# Reshaping a minibinder against a SoxZ domain

A phenylalanine, sharing a strand with a tyrosine, a leucine and a valine, marks this site on the sulphur oxidation protein SoxZ domain-containing protein from Hyphomicrobiales.

Target sequence: MTAALTGRPRLRLPATAQAGEVVEIRTLVDHPMETGLRKGDDGQPVPRDMLARLIVRANGAVVFAAEFRNATSANPYLVFFLTIERTTELAFTWLHEDGRSLTAAACIVVA

Starting minibinder, 88 residues: MSLKEEIEKYLKEVLPKYFKNPKVRASYDEEYKKGSIQFFDAKKREKDELISLNMQYEVKDGKVSEVHELHKDIPKKLIEEFKEKFLK

This is the structural model for those sequences.
């Protein structure tokens, strides 16, 4: 049982699409992304606190995955493209290095 | 030509060195000053837009200031060449 990771995911994507339309999906998650190398105001290292991956599933199938190992900034911002053929349920999972996760969901309805 | 268009043009020219059937999609977000590039080999995956390789760049003063490779499977030489061309 893993405790919930705190953070605030924000998604920008269309609510509807035409079948065959390529949509742009923008994600942002509020997260400090502390490397463990920064010193706090008291001169002590701020503990490491890093997300490791974002995994996105569309109707259960993985459609996007990203590694954060090369990310250096707080509040990771990621964009990807997806072709929408049918009404699509999206599930977003940000995985922390310690095994916790943060999730978000969205739906794109085909008109 | 915008920086996004210049980057996309460059990648379309060089990606065939690394991928048999490359496809490129790009976006730029003026609010965050970040660009995103998605690419994949069209012949290796039946639904190429569903699973892709991605990298991102940041812009400062109209120039690429940082490059973030989001997948370890991106050829290292490709990333090095992109940085040499665009990273200021």
């Amino acid at each position: 049982m893993t405790a919930a990771l705190t953070g605030r995911p924000r998604l920008r994507l269309p609510a509807t699409a035409q079948a065959g339309e390529v949509v742009e999906i923008r994600t942002l998650v509020d997260h400090p992304m502390e490397t463990g190398l920064r010193k706090g105001d008291d001169g002590q290292p701020v503990p490491r606190d890093m997300l490791a991956r974002l995994i996105v599933r569309a109707n259960g199938a993985v459609v996007f995955a990203a590694e954060f190992r090369n990310a250096t900034s707080a509040n990771p911002y990621l964009v990807f493209f997806l072709t929408i053929e049918r009404t699509t349920e999206l599930a977003f999972t940000w995985l922390h290095e310690d095994g916790r996760s943060l999730t978000a969901a969205a739906c794109i309805v085909v008109a | 030509m915008s920086l996004k268009e210049e980057i996309e043009k460059y990648l379309k020219e060089v990606l065939p060195k690394y991928f048999k059937n490359p496809k490129v999609r790009a976006s730029y977000d003026e609010e965050y000053k970040k660009g995103s590039i998605q690419f994949f080999d069209a012949k290796k995956r039946e639904k190429d837009e569903l699973i892709s390789l991605n990298m991102q760049y940041e812009v400062k003063d109209g120039k690429v200031s940082e490059v973030h490779e989001l997948h370890k499977d991106i050829p290292k030489k490709l990333i090095e060449e992109f940085k040499e061309k665009f990273l200021k």

All structures here, and all verdicts on whether binding rises, falls or holds, are computed rather than measured.

The binder's first three strands face target residues including Phe64, Tyr77, Val79 and Phe81, while a loop after its fourth strand meets target Ala65 and Glu67. Each variant replaces binder residues in the current lead, initially the starting design.

## Arginine 25 to isoleucine, leucine 70 to isoleucine

Arg25, in the first strand, rests against target Val22 and Phe81. Loop residue Leu70 touches target Leu78 and shares a backbone hydrogen bond with target Glu67. Does isoleucine suit both places?

Prediction: The variant is expected to bind worse, and it cannot be placed reliably on the target. Isoleucine branches close to the backbone, which may fit poorly at either position.

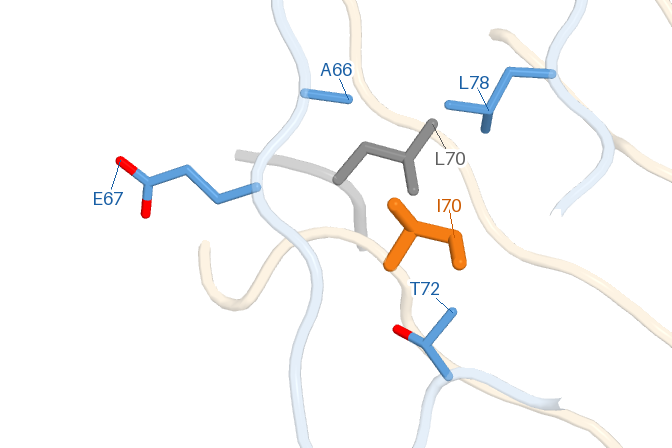
Leucine 70 to isoleucine, with the old side chain gray, the new one orange, and target Ala66, Glu67, Thr72 and Leu78 blue. In every panel, a dashed line is a polar contact in that particular model; only those that persist from model to model count as bonds in the text.

## Aspartate 29 to tryptophan, asparagine 54 to phenylalanine, glutamate 58 to tyrosine

First-strand Asp29 forms a salt bridge with target Arg26 and a hydrogen bond with target Tyr77. In the third strand, Asn54 touches target Phe64 and Glu58 grazes target Ser73. What do three aromatic replacements do?

Prediction: Computed binding is reduced, with no dependable binding mode. Removing the salt bridge is one possible cause.

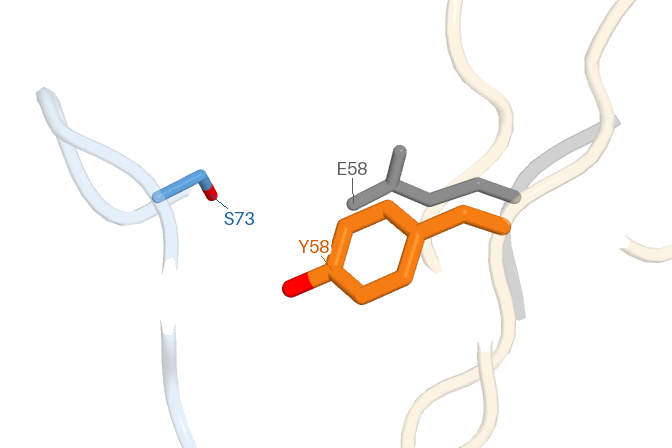
Glutamate 58 to tyrosine near target Ser73, with the variant laid onto the earlier design's pose.

## Aspartate 29 to asparagine, asparagine 54 to isoleucine, glutamate 69 to phenylalanine

Asp29 pairs with target Arg26, Asn54 meets target Phe64, and fourth-strand Glu69 hydrogen-bonds through its backbone to target Asn70. How does a less acidic face fare?

Prediction: The set is computed to be unfavorable, and its contacts are uncertain. Asparagine keeps aspartate's shape but lacks its charge, which may matter opposite an arginine.

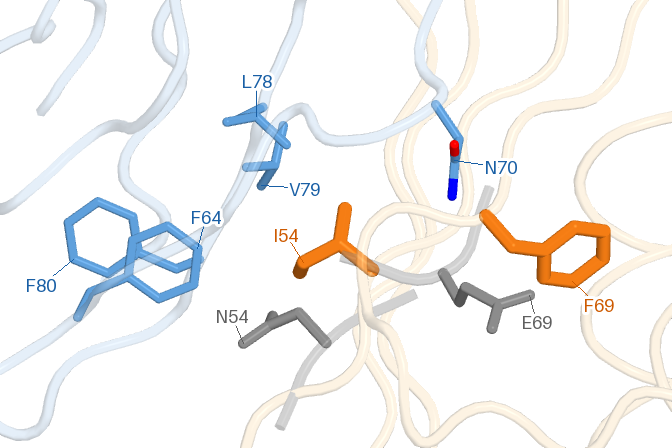
Asparagine 54 to isoleucine and glutamate 69 to phenylalanine, with target Phe64, Asn70 and Leu78.

## Arginine 25 to isoleucine, serine 36 to asparagine, glutamate 69 to tryptophan

Arg25 lies against target Val22 and Phe81, second-strand Ser36 touches target Val79, and Glu69's backbone bonds to target Asn70. What follows from changing all three?

Prediction: Modelled binding is greatly reduced, with no reliable placement. Asparagine might crowd target Val79, though its effect is not isolated.

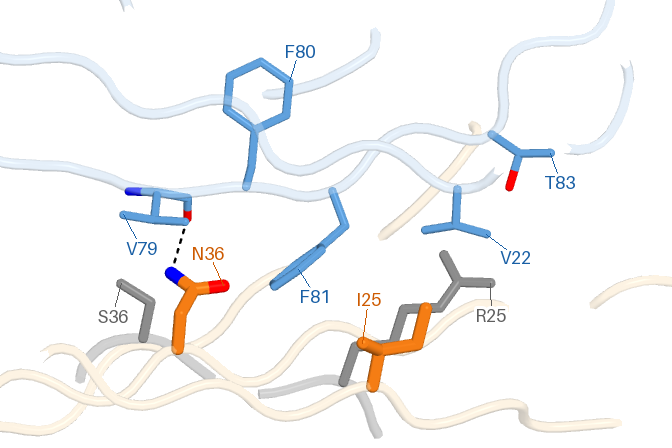
Serine 36 to asparagine and arginine 25 to isoleucine, with target Val22, Val79 and Phe81.

## Serine 27 to lysine, glutamine 56 to tyrosine

First-strand Ser27 hydrogen-bonds to target Glu24 and touches target Phe81. Third-strand Gln56 bonds to the backbone of target Tyr77. Do larger side chains suit these spots?

Prediction: This variant is predicted to bind far worse, and its position is unresolved. Lysine could complement target Glu24 but may be too long, while tyrosine may forfeit glutamine's hydrogen bond.

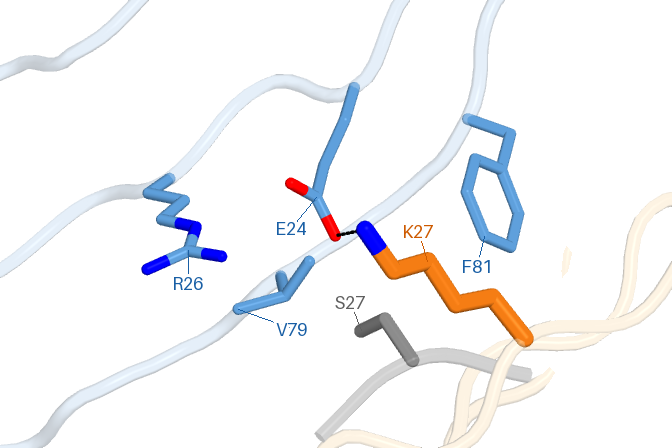
Serine 27 to lysine, with target Glu24, Arg26, Val79 and Phe81.

## Serine 27 to histidine, lysine 34 to alanine, serine 36 to methionine

Ser27 meets target Glu24 and Phe81. On the second strand, Lys34 leans on target Tyr77 and Ser36 on target Val79. What happens when both serines grow and the lysine shrinks?

Prediction: The replacements are predicted to weaken binding. No trustworthy complex emerges, so crowding at the former serines is only a guess.

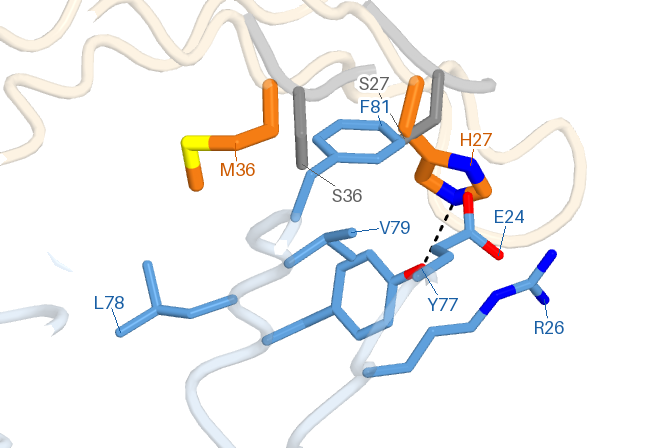
Serine 27 to histidine and serine 36 to methionine, with target Glu24, Tyr77, Val79 and Phe81.

## Arginine 25 to methionine, aspartate 29 to tyrosine

Arg25 contacts target Val22 and Phe81, and Asp29 engages target Arg26 and Tyr77. How do uncharged replacements compare?

Prediction: Expected binding falls sharply, and the geometry is uncertain. The missing Asp29 salt bridge is again a suspect.

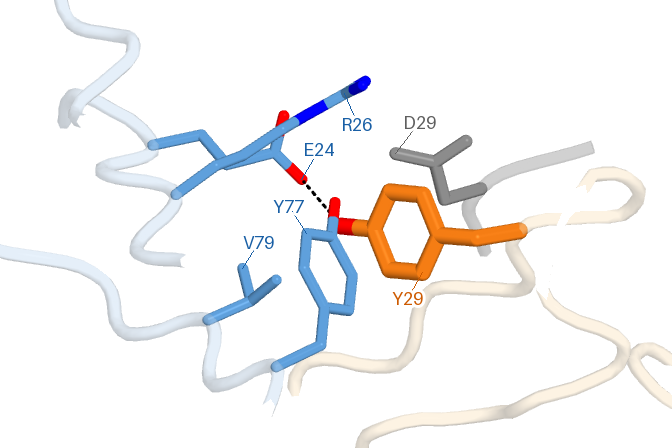
Aspartate 29 to tyrosine, with target Glu24, Arg26, Tyr77 and Val79.

## Arginine 25 to asparagine, glutamate 49 to isoleucine, leucine 70 to glycine

Arg25 touches target Val22 and Phe81, Leu70 meets target Glu67 and Leu78, and loop residue Glu49 has no lasting partner. What does this combination do?

Prediction: It is computed to be unfavorable, with no clear docking arrangement. Asparagine and glycine probably offer too little nonpolar surface.

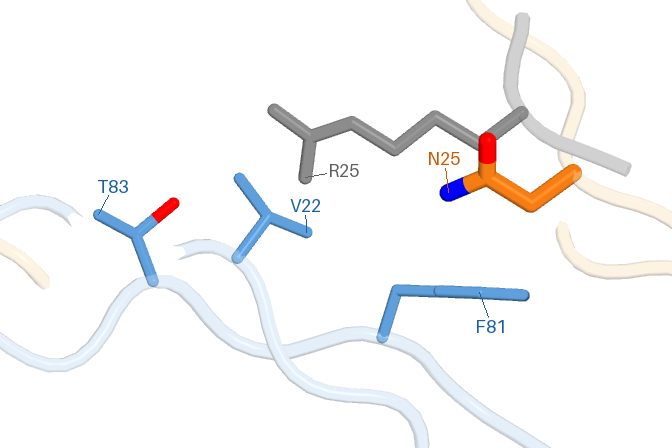
Arginine 25 to asparagine, with target Val22, Phe81 and Thr83.

## Arginine 25 to glycine, histidine 71 to tyrosine

Arg25 rests on target Val22 and Phe81, while loop residue His71 touches target Ala65 and bonds to its backbone. What if one side chain disappears and the other grows?

Prediction: Computed binding is reduced, and new contacts cannot be trusted. Glycine may both uncover target Phe81 and loosen the binder's strand.

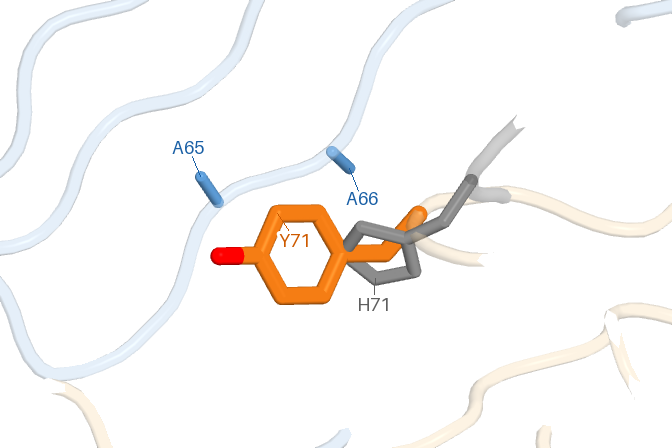
Histidine 71 to tyrosine, with target Ala65 and Ala66.

## Serine 27 to tyrosine, asparagine 54 to valine

Ser27 contacts target Glu24 and Phe81, and Asn54 adjoins target Phe64. Do more hydrophobic residues suit these rings?

Prediction: The variant is predicted to bind worse and has no convincing placement, perhaps because tyrosine is too bulky here. The starting design remains the current lead.

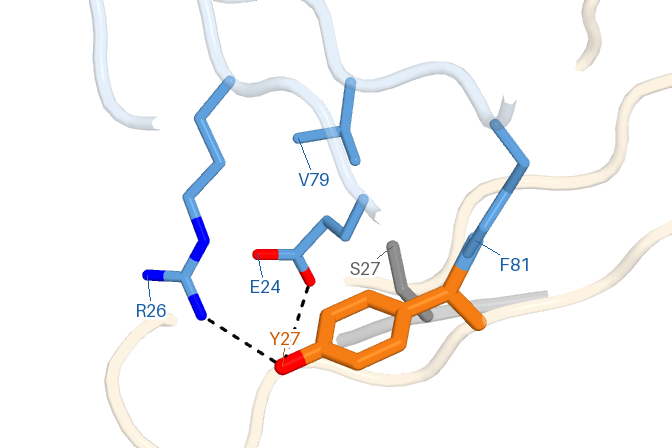
Serine 27 to tyrosine, with target Glu24, Arg26, Val79 and Phe81.

## Asparagine 54 to phenylalanine, histidine 71 to serine

Asn54 touches target Phe64, and His71 hydrogen-bonds to the backbone of target Ala65. What comes of adding one ring and removing another?

Prediction: Modelled binding is improved, and this becomes the current lead. Phe54 reaches target Phe64, Leu78 and Val79, Ser71's backbone bonds to target Arg69, and binder Lys72 meets target Glu67. Binder Ser27 loses its bond to target Glu24, and binder Leu70 parts from target Leu78.

The ring plausibly fills a hydrophobic patch. However, it also appeared in an earlier, unfavorable variant, so the accompanying replacements matter.

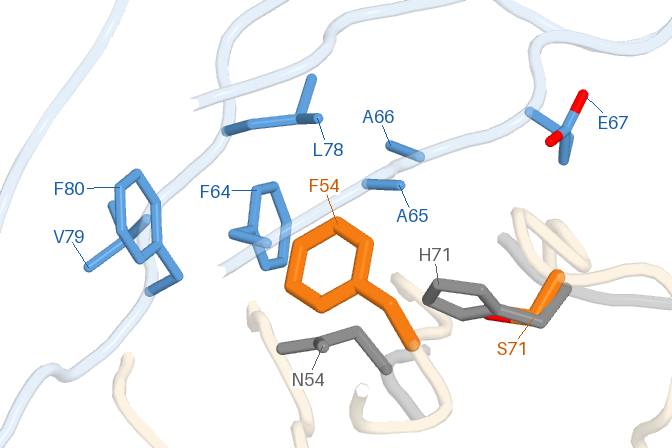
Asparagine 54 to phenylalanine and histidine 71 to serine, with target Phe64, Ala65, Leu78 and Val79.

## Alanine 26 to isoleucine, serine 27 to alanine

In the first strand, Ala26 only grazes target Phe81, while Ser27 sits against it. How does a less polar strand fare?

Prediction: The pair is predicted to strengthen binding and is carried forward. Ala27 touches target Val79 and Phe81, Ile26 stays marginal, and binder Glu58 loses a hydrogen bond to target Ser73. With serine's bond to target Glu24 already gone, a methyl group may suit these nonpolar neighbors better.

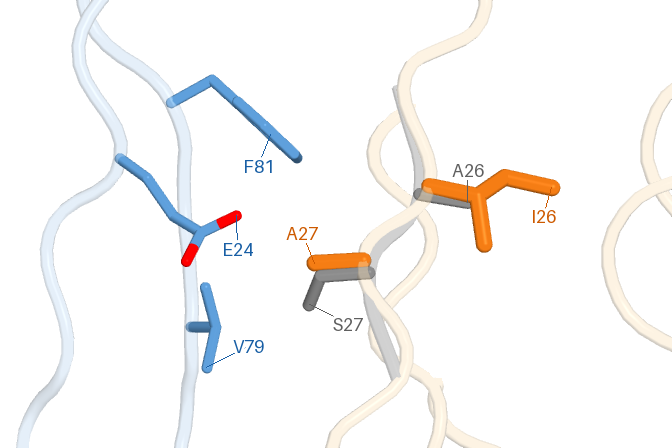
Serine 27 to alanine and alanine 26 to isoleucine, with target Glu24, Val79 and Phe81.

## Arginine 25 to tyrosine, isoleucine 26 to valine, leucine 70 to phenylalanine

Arg25 contacts target Val22 and Phe81, and Ile26 skims the latter. Leu70 now touches target Phe68 while pairing backbones with target Glu67. Do two rings and a valine fit?

Prediction: The variant is predicted to bind better and becomes the current lead. Tyr25 keeps arginine's partners, and Val26 remains peripheral. Phe70 retains the backbone bond and spans target Ala66, Phe68 and Leu78. Binder Glu49 gains contact with target Val62, while binder His68 leaves target Ala71. Broader hydrophobic coverage may explain the gain, though no single replacement can claim it.

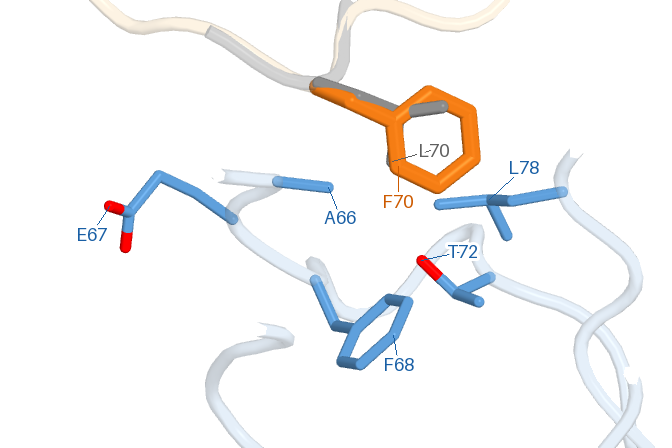
Leucine 70 to phenylalanine, with target Ala66, Glu67, Phe68 and Leu78.

## Lysine 20 to proline, isoleucine 51 to glutamate

Neither loop residue has a persistent target contact. Does replacing them matter?

Prediction: Computed binding is reduced. Neither new residue engages the target, so contacts do not explain the result.

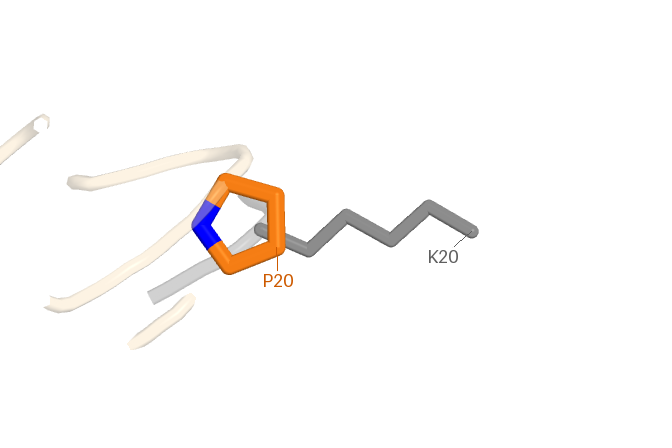
Lysine 20 to proline, with no target residue close enough to draw.

## Tyrosine 25 to valine, alanine 27 to tryptophan, glutamate 49 to leucine

Tyr25 and Ala27 together cover target Val22, Val79 and Phe81. Glu49 touches target Val62 and hydrogen-bonds to its backbone. What if aromatic bulk moves along the strand and the loop loses a charge?

Prediction: The set is computed to be strongly unfavorable. Trp27 keeps alanine's partners and bonds to target Glu24, but Val25 misses target Val22, and Leu49 trades target Val62 for Val63.

Binder Gln38 gains contact with target Phe80, and binder Gln56 with target Leu78 and Val79. Meanwhile, binder Asp29 and Ser36 no longer rest against target Tyr77 and Val79, respectively. Tryptophan may be wedging its neighbors out of place.

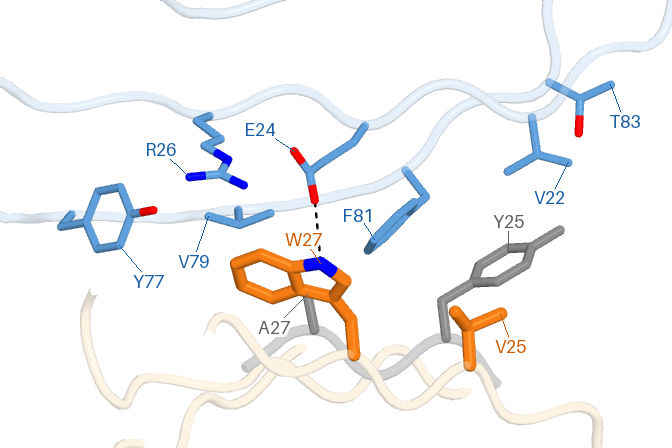
Alanine 27 to tryptophan and tyrosine 25 to valine, with target Val22, Glu24, Val79 and Phe81.

## Aspartate 48 to glycine, isoleucine 51 to glutamate

Both loop residues lack a regular target partner. What does moving a negative charge along this loop do?

Prediction: The pair is predicted to weaken binding. Neither newcomer makes lasting contact, and binder Glu49 no longer nestles against target Val62, possibly because the loop changes shape.

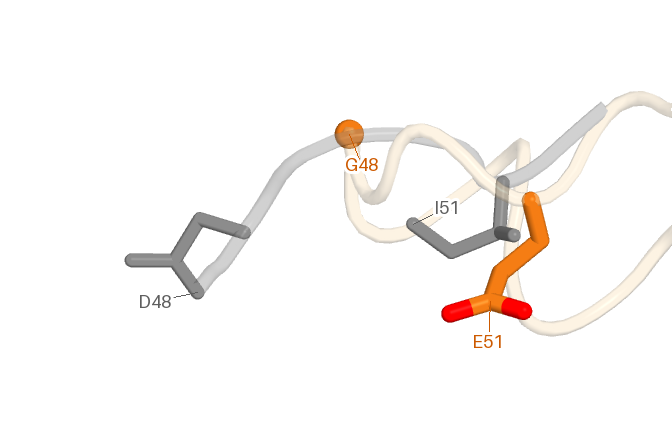
Isoleucine 51 to glutamate and aspartate 48 to glycine, with no target residue close enough to draw.

## Tyrosine 28 to lysine, glutamate 49 to isoleucine, phenylalanine 70 to methionine

First-strand Tyr28 has no consistent target contact, Glu49 bonds to target Val62, and Phe70 covers target Ala66, Phe68 and Leu78. How do their replacements compare?

Prediction: The variant is expected to bind worse. Met70 keeps phenylalanine's partners, Lys28 stays unengaged, and binder His68 regains target Ala71. Ile49 only brushes target Val62, so the lost hydrogen bond may contribute.

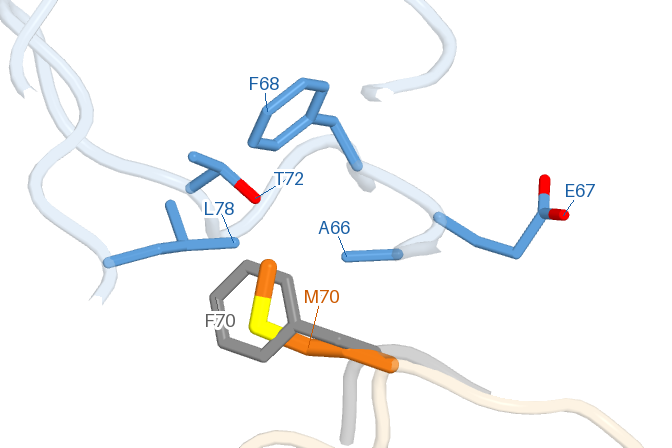
Phenylalanine 70 to methionine, with target Ala66, Glu67, Phe68 and Leu78.

## Tyrosine 25 to tryptophan, glutamate 49 to arginine

Tyr25 lies on target Val22 and Phe81, and Glu49 bonds to target Val62. What do a larger ring and a reversed charge bring?

Prediction: Modelled binding is greatly reduced. Trp25 keeps the same partners, while Arg49 scarcely reaches target Val62. Arginine's side chain cannot accept a hydrogen bond as glutamate's can, which may be costly, though tryptophan could also contribute.

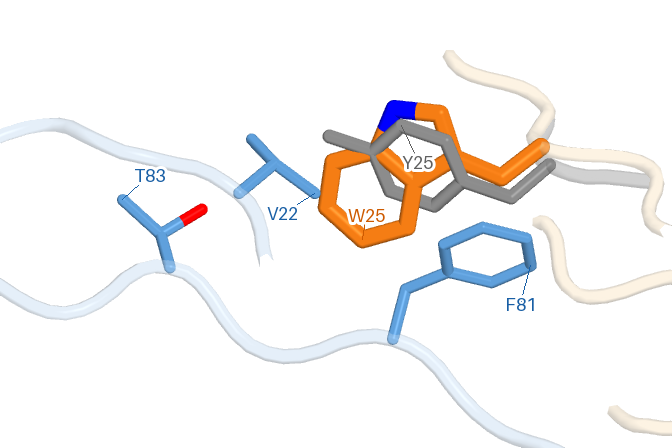
Tyrosine 25 to tryptophan, with target Val22, Phe81 and Thr83.

## Glutamate 49 to lysine, phenylalanine 70 to isoleucine

Glu49 holds target Val62. Phe70 contacts target Ala66, Phe68 and Leu78 and pairs backbones with target Glu67. How do lysine and isoleucine serve here?

Prediction: The variant is predicted to bind far worse, and the binder shifts on the target. Lys49 merely grazes target Ala61, Ile70 keeps only target Ala66 and Leu78, and binder Phe54 loses target Leu78 and Val79. Disturbing both loops may unseat the strand between them.

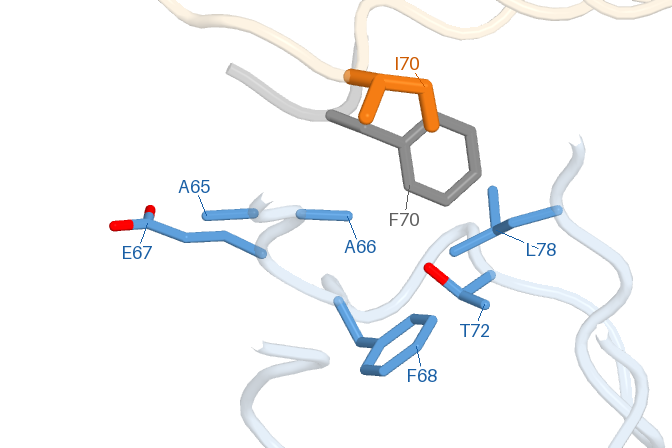
Phenylalanine 70 to isoleucine, with target Ala66, Glu67, Phe68 and Leu78.

## The resulting design

Best sequence overall: MSLKEEIEKYLKEVLPKYFKNPKVYVAYDEEYKKGSIQFFDAKKREKDELISLFMQYEVKDGKVSEVHEFSKDIPKKLIEEFKEKFLK

This design carries arginine 25 to tyrosine, alanine 26 to valine, serine 27 to alanine, asparagine 54 to phenylalanine, leucine 70 to phenylalanine and histidine 71 to serine. It is predicted to bind far better than the start, with a confidently modelled interface.

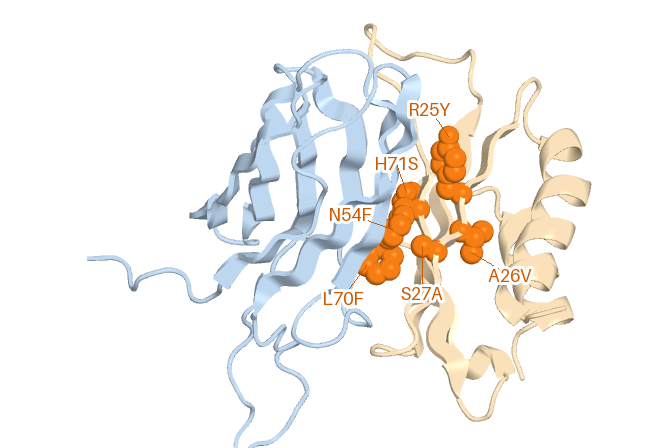
The whole final complex, with the target pale blue, the binder pale orange and side chains that differ from the start as orange spheres.

## What this target wants

Because replacements always came in groups, preferences at single positions are inferences. The predictions favor three binder rings on hydrophobic patches: Tyr25 on target Val22 and Phe81, Phe54 on target Phe64, Leu78 and Val79, and Phe70 on target Ala66, Phe68 and Leu78. Opposite target Val79, they favor small binder residues, Ala27 and Ser36.

They also favor keeping the polar framework. Binder Ser36, Gln38, Glu49 and Gln56 hydrogen-bond to the target backbone at Val79, Phe81, Val62 and Tyr77, respectively. Binder Asp29 bonds to target Tyr77, and binder Phe70 pairs backbones with target Glu67.

On the binder, the predictions argue against bulk at positions 27 and 36, replacing Asp29 or Glu49 (especially with a positive charge at 49), and treating loop residues outside the interface as free to change.